# A minibinder on the strands of ribosomal protein uL24

An exposed valine sat on a strand of the target, the bacterial large ribosomal subunit protein uL24, with a leucine, an isoleucine and basic side chains nearby. A helical minibinder of 93 residues was modelled against this surface.

Target sequence: MPRHIRKGDNVIVRTGKDKGRTGEVLRVLTDKQDPGAERVVVKGVNVRVKHIKPSQANPQGGTVSLEMPIHISNVSPVDNAGKATRVRYETKDDGSKIRVAATTGEQIGPELKKAK

Starting binder sequence: GEEPKISEDEIENFKYAFLDLMFQLSDAKDRGDKRRARKVKRKLRRLFERMRKAAGEDAGWGYYLRYMNGEEQKALAKVIEEVEAQAAEEAAQ

Predicted starting complex, target first:
């Protein structure tokens, strides 16, 4: 199963309360015991906030926010115009591979290091 | 020389794992679920052991603190205190 979403990619949320929101993928989470559970963390998407109660070590307390993971199927990569797209792979003459947006043909993200 | 034992990606992954468990702990406390809270604190203890081992004994928490804002640092300090208190209680059983 080819992975078309990478850390650093911009994606758009397809479903749920954050549908239509875009953001950068901060990390991709995999579970070796369950490959179908692949999830992503997207900046500004699915954010929870918690209060840290005061303690003797930290009498002020505070708040912490965290982008919670969403299933990778709930996002799509975006092209340079910000529209949802599909990723195509192309191999350049020097052997390097790139990802391009099917909608625009333009490169998405950095080139992939592996050449044949 | 000063050579980091742990990559920036590893530090970020550990930080995320800590925050995720901290949120689970907070959720359990909000529900009054003491069994779940104890279980999550044991998971945090094991995570902290991995974090210290990955960074090396000399670094302590230093590599992780650089990648945390002040609120996250306070959360880490508080949770370390709670996890150690529970471990001491369990050892004294």
């Amino acid at each position: 199963m080819p992975r078309h979403i990478r850390k650093g990619d911009n994606v758009i949320v397809r479903t749920g309360k954050d549908k239509g929101r875009t953001g950068e993928v901060l990390r991709v989470l995999t579970d070796k015991q369950d490959p179908g559970a692949e999830r992503v963390v997207v900046k500004g998407v699915n954010v929870r906030v918690k209060h840290i109660k005061p303690s003797q070590a930290n009498p002020q307390g505070g708040t912490v926010s965290l982008e919670m993971p969403i299933h990778i199927s709930n996002v799509s990569p975006v092209d340079n115009a910000g529209k949802a797209t599909r990723v195509r792979y192309e191999t350049k003459d020097d052997g390097s591979k790139i990802r391009v947006a099917a909608t625009t043909g333009e490169q998405i993200g950095p080139e992939l290091k592996k050449a044949k | 020389g000063e050579e980091p034992k742990i990559s920036e990606d590893e530090i970020e992954n550990f930080k995320y794992a800590f925050l995720d468990l901290m949120f689970q702990l907070s959720d359990a406390k909000d529900r009054g679920d003491k069994r779940r809270a104890r279980k999550v604190k044991r998971k945090l203890r094991r995570l902290f052991e991995r974090m210290r081992k990955a960074a090396g004994e000399d670094a302590g928490w230093g590599y992780y603190l650089r990648y945390m804002n002040g609120e996250e640092q306070k959360a880490l300090a508080k949770v370390i205190e709670e996890v150690e208190a529970q471990a001491a209680e369990e050892a004294a059983q």

Each design was compared with the parent sequence, meaning the best one up to that point. All structures, and every gain, loss or tie, were computed rather than measured.

## Helix 3 and the face of helix 4

The change p.Tyr64Met replaced a binder tyrosine in helix 3 that had no persistent contact with the target. Following it, predicted binding was greatly reduced, and the parent sequence stayed. The variant could not be placed reliably on the target. Interface contacts did not explain this, though the tyrosine may have supported the binder's own fold.

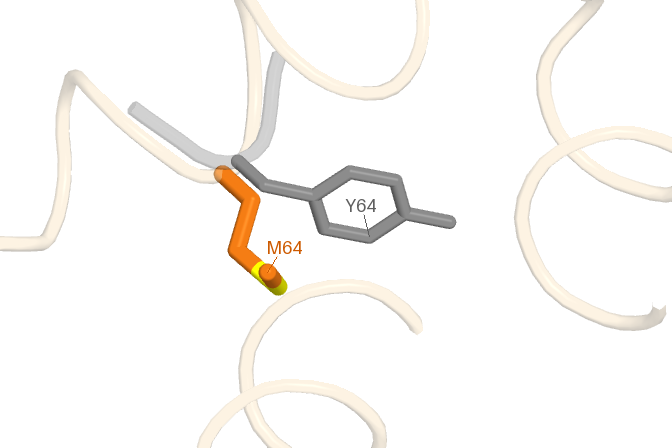
The p.Tyr64Met variant laid onto the parent's pose, with the old side chain gray and the new one orange; target residues, blue in other close-ups, were too distant to draw. Only one of the repeated predictions is pictured each time, with dashes for its possible hydrogen bonds; the text counts only contacts that most of the models share.

In helix 4, p.Ala75Asp put a charge where the binder's alanine had rested against target Ile52. Against the parent sequence, it roughly tied on predicted binding and was not carried forward. The aspartate still touched Ile52 and hydrogen-bonded to target Asn58. The binder shifted, gaining contacts with target Thr30 and Met68 while losing some with Val49, Val64 and Leu66, so gains and losses may have cancelled.

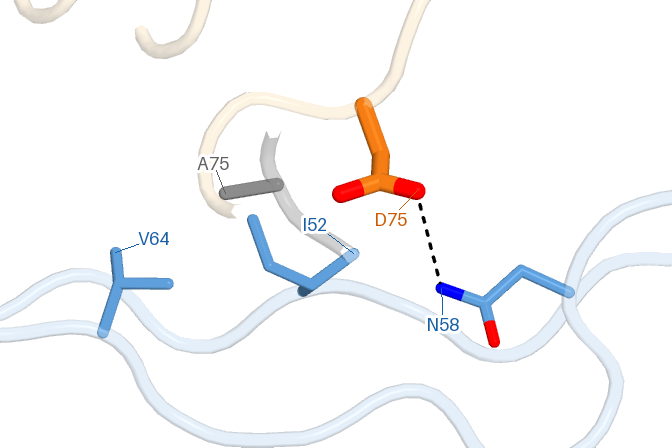
The p.Ala75Asp change with target Ile52, Asn58 and Val64.

## The middle and start of helix 1

The change p.Phe23Ala removed a binder ring that lay across target Arg48, Val49, Lys50, Val64, Ser65 and Leu66. Under this variant, interaction with the target was predicted to be strongly disfavoured. No dependable bound arrangement emerged. A methyl group probably could not replace a ring that fitted across two strands.

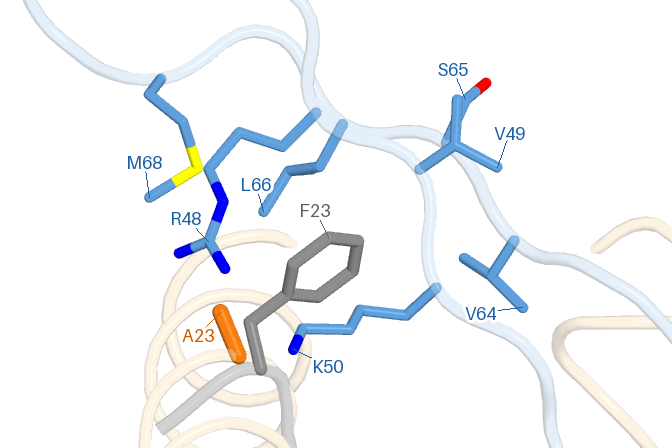
The p.Phe23Ala variant laid onto the parent's pose, with target residues including Arg48, Lys50, Val64 and Leu66.

Binder Asp9 formed a salt bridge with target Lys7, and p.Asp9Trp exchanged it for a large aromatic residue. With this change, binding was expected to fall far below that of the parent sequence. The binder's position became uncertain, perhaps because of the lost charge pair, the added bulk, or both.

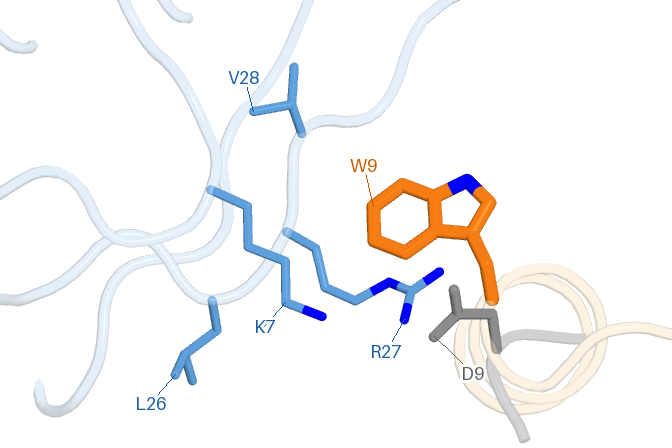
The p.Asp9Trp change with target Lys7, Leu26, Arg27 and Val28.

## Helix 4 beside target Ile52 and Val64

The change p.Ala75Ile enlarged the binder alanine that met target Ile52. The model indicated impaired binding for this design. It gave no trustworthy placement, which suggested that a bulky, branched hydrophobic group was hard to accommodate here, even opposite a hydrophobic partner.

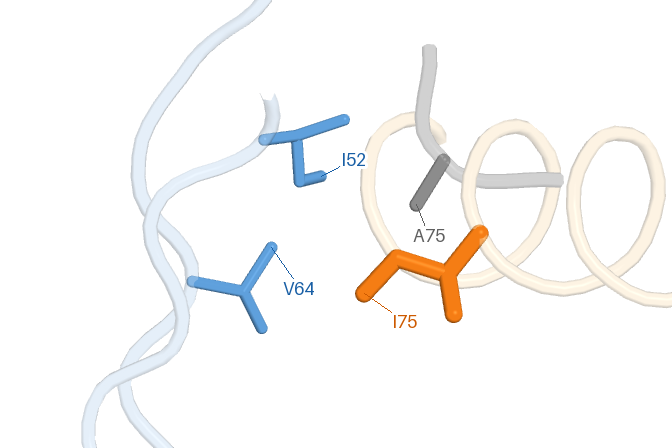
The p.Ala75Ile change with target Ile52 and Val64.

Nearby, p.Glu72Tyr replaced a binder glutamate that only grazed target Val64. Following this change, computed binding was sharply reduced. The complex could not be modelled with confidence, and so faint an original contact offered little explanation.

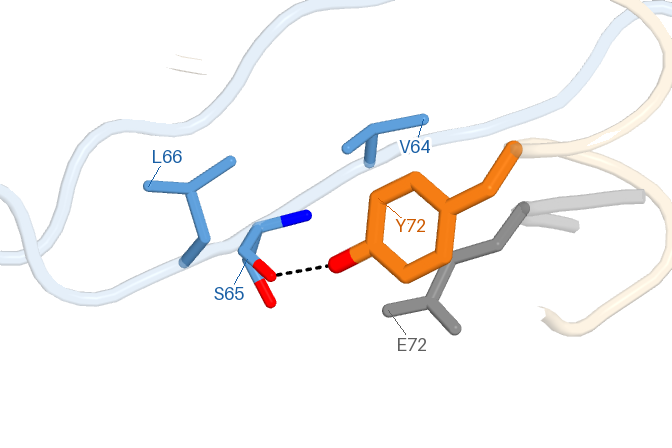
The p.Glu72Tyr change with target Val64, Ser65 and Leu66.

## Around target Val64, Gly61 and Lys50

In helix 1, p.Met22Phe substituted a ring for the flexible binder methionine lying on target Val64. Against the parent sequence, it won on predicted binding and became the new parent. Binder Phe22 kept the Val64 contact, while binder Tyr16 and Leu19 reached target Met68, and binder Asn13 hydrogen-bonded to the backbone of target Thr30. Some packing on target Arg27, Val49 and Ser65 disappeared. The stiffer side chain may have seated the whole helix more favourably.

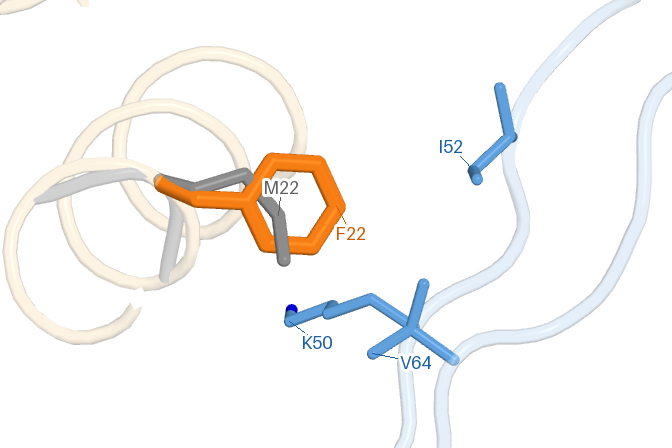
The p.Met22Phe change, with the old binder laid onto the new pose beside target Lys50, Ile52 and Val64.

In this parent, binder Lys74 hydrogen-bonded to the backbone of target Gly61, and p.Lys74His shortened that side chain. Under this variant, the modelled interaction was disfavoured, so lysine stayed. The histidine touched target Ile52 and Asn58 and hydrogen-bonded to the latter. These contacts apparently did not make up for lysine's charge or its reach to the loop backbone.

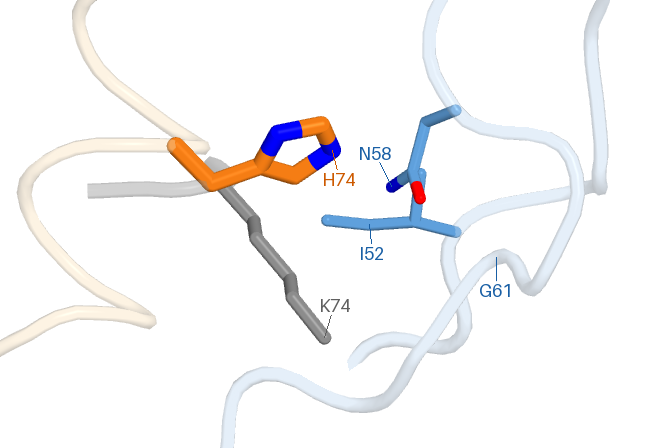
The p.Lys74His change with target Ile52, Asn58 and Gly61.

The change p.Ser26Ala removed the hydroxyl from a binder serine that leaned on target Lys50. Once it was made, binding was expected to increase, and it joined p.Met22Phe in the parent sequence. Alanine touched the same lysine, so the contacts did not explain the gain. Alanine generally favours helices more than serine does, and it may also have suited the lysine's hydrocarbon stem.

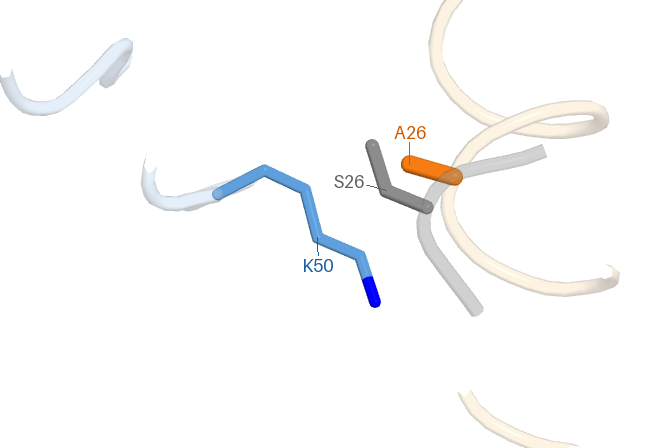
The p.Ser26Ala change with target Lys50.

## Along the strand carrying target Val64

Binder Glu71 lay against target Val64 and hydrogen-bonded to the backbone of target Ser65, and p.Glu71Met made it nonpolar. The model returned severely impaired binding. Methionine settled on target Ile52 and Gly62 instead, while binder Lys78 lost its contact with Ile52 and binder Glu81 its hydrogen bond to target Ser55. The glutamate's backbone bond had probably helped position helix 4.

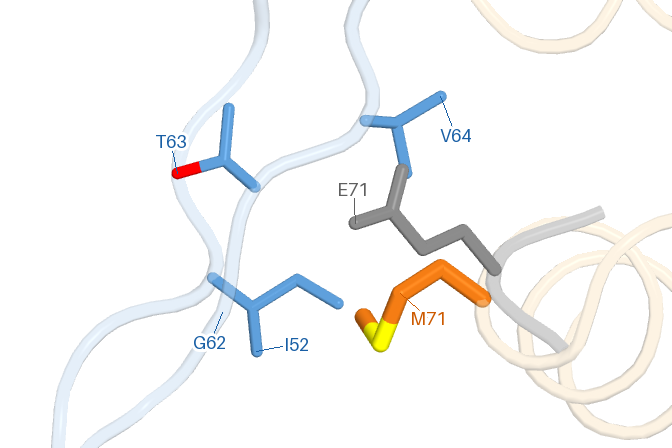
The p.Glu71Met change, with the old binder laid onto the new pose beside target Ile52, Gly62, Thr63 and Val64.

The change p.Phe23Trp widened the binder ring that now covered target Arg48, Lys50, Val64, Leu66 and Met68. Following it, predicted binding was much reduced. Tryptophan picked up target Val49 but left Val64 and Leu66. Binder Asp27 also lost its salt bridge to target Lys50, and binder Tyr16 its contact with Met68. The site seemed to require phenylalanine's particular shape.

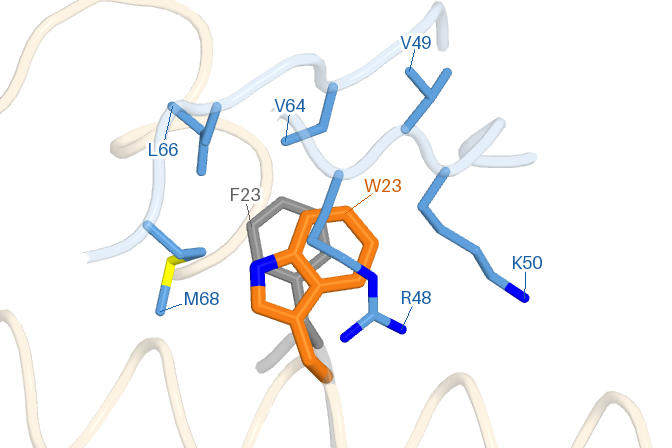
The p.Phe23Trp change with target Arg48, Val49, Lys50, Val64, Leu66 and Met68.

## The loop at target Ser55

The change p.Glu81Ala trimmed a binder glutamate that hydrogen-bonded to target Ser55 and the backbone of target Gln56. Against the parent sequence, it lost on predicted binding. Alanine made no lasting contact, presumably because it had neither the reach nor a polar group for this loop.

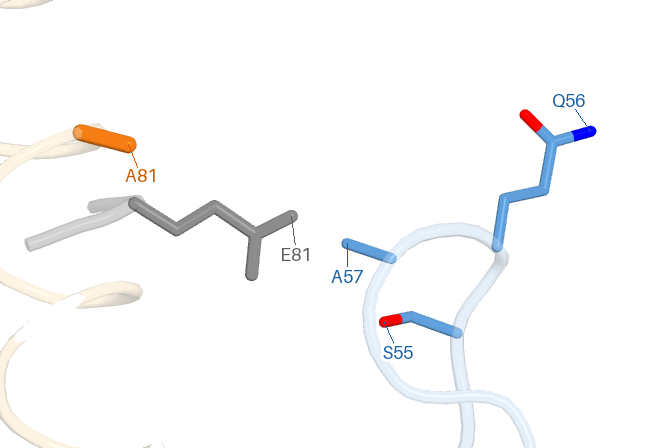
The p.Glu81Ala change with target Ser55, Gln56 and Ala57.

The same glutamate, bonded to target Ser55 and Gln56, became a neutral amide in p.Glu81Gln. Under this variant, the computed interaction was disfavoured. Glutamine held no steady contact either, and helix 4 lost packing on target Ile52, Val64 and Leu66 while gaining some on Gly62. Since the length was nearly unchanged, the carboxylate itself probably mattered.

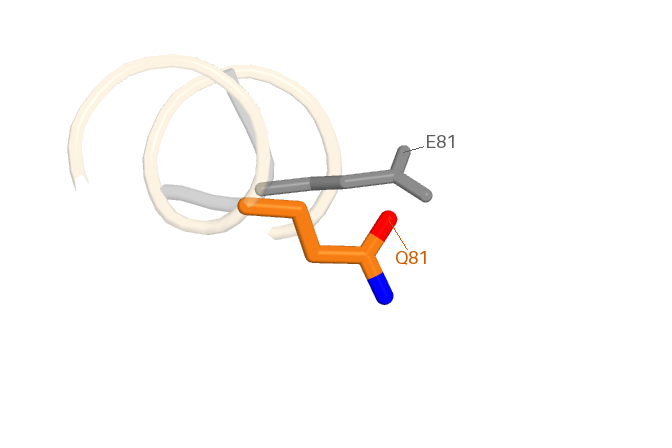
The p.Glu81Gln change, with the old binder laid onto the new pose and no target residue near enough to draw.

## The surface from target Ile52 to Met68

With p.Glu71Tyr, an aromatic ring replaced the binder glutamate that met target Val64 and the Ser65 backbone. Binding was then expected to drop steeply relative to the parent sequence. No reliable complex was obtained. As with methionine, losing a charged hydrogen-bond acceptor was a plausible cause.

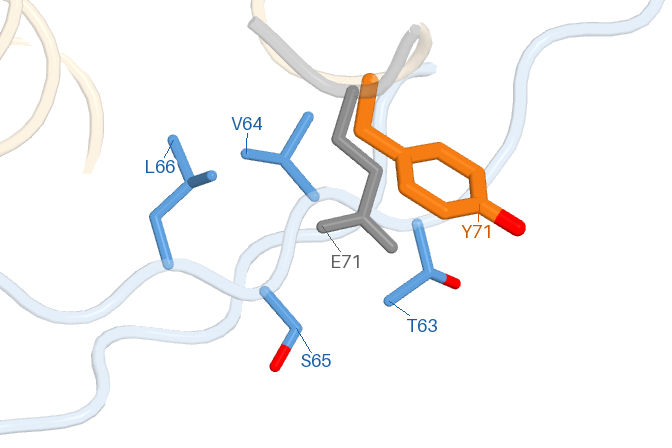
The p.Glu71Tyr variant laid onto the parent's pose, with target Thr63, Val64, Ser65 and Leu66.

In helix 1, p.Leu19Phe enlarged a binder leucine that touched target Leu66 and Met68. The model indicated improved binding, and the change entered the parent sequence. Phenylalanine kept both contacts and added target Val64. Binder Tyr16 gained target Leu66 and binder Ala75 gained target Ile52, although binder Glu71 and Glu72 gave up packing on Val64 and Leu66, respectively. The broader ring likely covered the hydrophobic strip more fully.

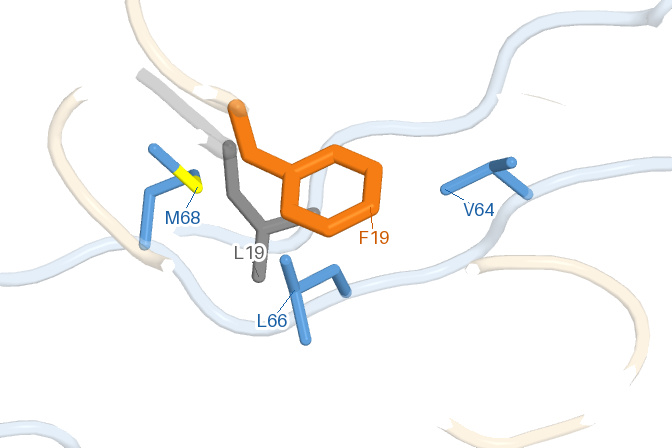
The p.Leu19Phe change with target Val64, Leu66 and Met68.

The change p.Ala75Trp placed an indole where the binder's methyl group met target Ile52. Following it, predicted binding was reduced. Tryptophan reached target Ile52, Asn58, Gly61 and Val64, but binder Phe19 came off Val64, and binder Glu71 lost the packing and backbone hydrogen bond it now had at target Thr63. The extra bulk seemed to gain its contacts at its neighbours' expense.

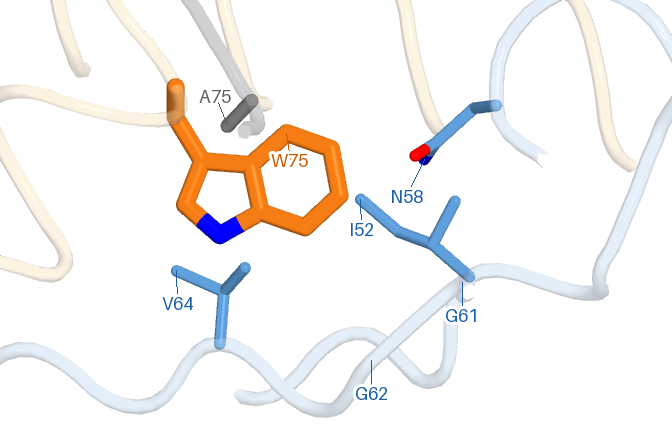
The p.Ala75Trp change with target Ile52, Asn58, Gly61, Gly62 and Val64.

In p.Phe23Asp, an acid replaced the binder ring lying on target Arg48, Lys50, Val64, Leu66 and Met68. Under this variant, interaction was predicted to be heavily disfavoured. Aspartate formed salt bridges with Arg48 and Lys50 but touched none of the hydrophobic residues. Among other rearrangements, binder Asp27 lost its bridge to Arg48 and binder Phe22 left Val64. Charge pairing apparently could not substitute for the ring's fit.

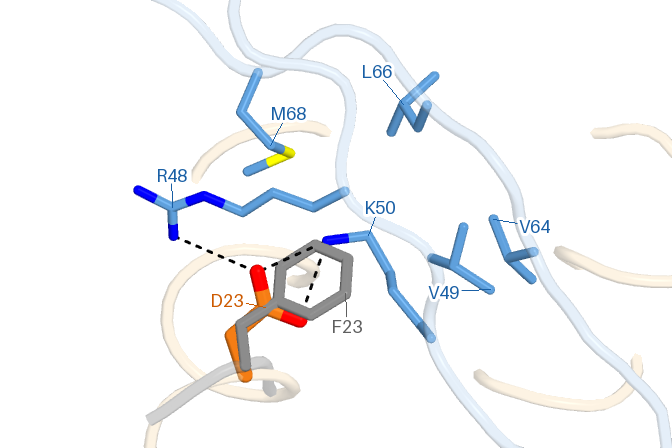
The p.Phe23Asp change with target Arg48, Val49, Lys50, Val64, Leu66 and Met68.

## The whole interface

The best design carried p.Leu19Phe/p.Met22Phe/p.Ser26Ala. It ranked far above the start in predicted binding, and its interface was modelled with confidence.

Final binder sequence: GEEPKISEDEIENFKYAFFDLFFQLADAKDRGDKRRARKVKRKLRRLFERMRKAAGEDAGWGYYLRYMNGEEQKALAKVIEEVEAQAAEEAAQ

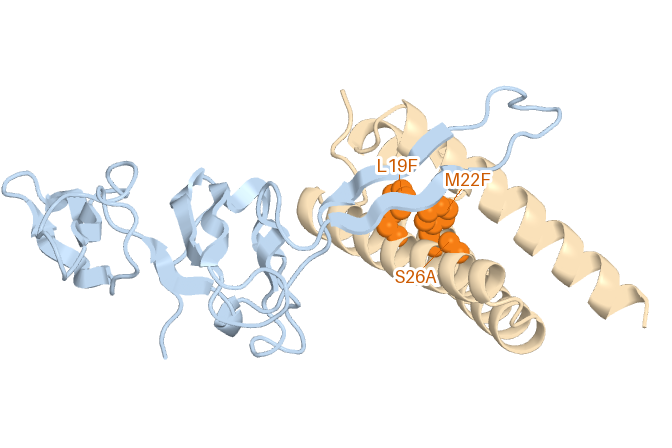
The final complex, with the target pale blue, the binder pale orange and the side chains of p.Leu19Phe/p.Met22Phe/p.Ser26Ala as orange spheres.

The predictions favoured an aromatic face on binder helix 1, with Tyr16, Phe19, Phe22 and Phe23 together covering target Val64, Leu66 and Met68. Position 23 tolerated none of the smaller, larger or charged replacements tried, and alanine beat serine at 26. Acids bordered this core: binder Glu12 paired with target Arg27, binder Asp27 with target Arg48 and Lys50, and binder Asp30 with Lys50. These acids and Tyr16 were never varied, so their roles rested on modelled contacts alone.

On binder helix 4, the predictions favoured glutamate at 71 and lysine at 74, both reaching target backbone, and a small residue at 75. Glutamate was also preferred at 81, although it was not among the final contacts. The changes to avoid were bulky hydrophobic groups at 75, neutral replacements for those two glutamates, tryptophan at 9, methionine at 64 and tyrosine at 72. Even binder positions with little or no target contact could be costly to alter.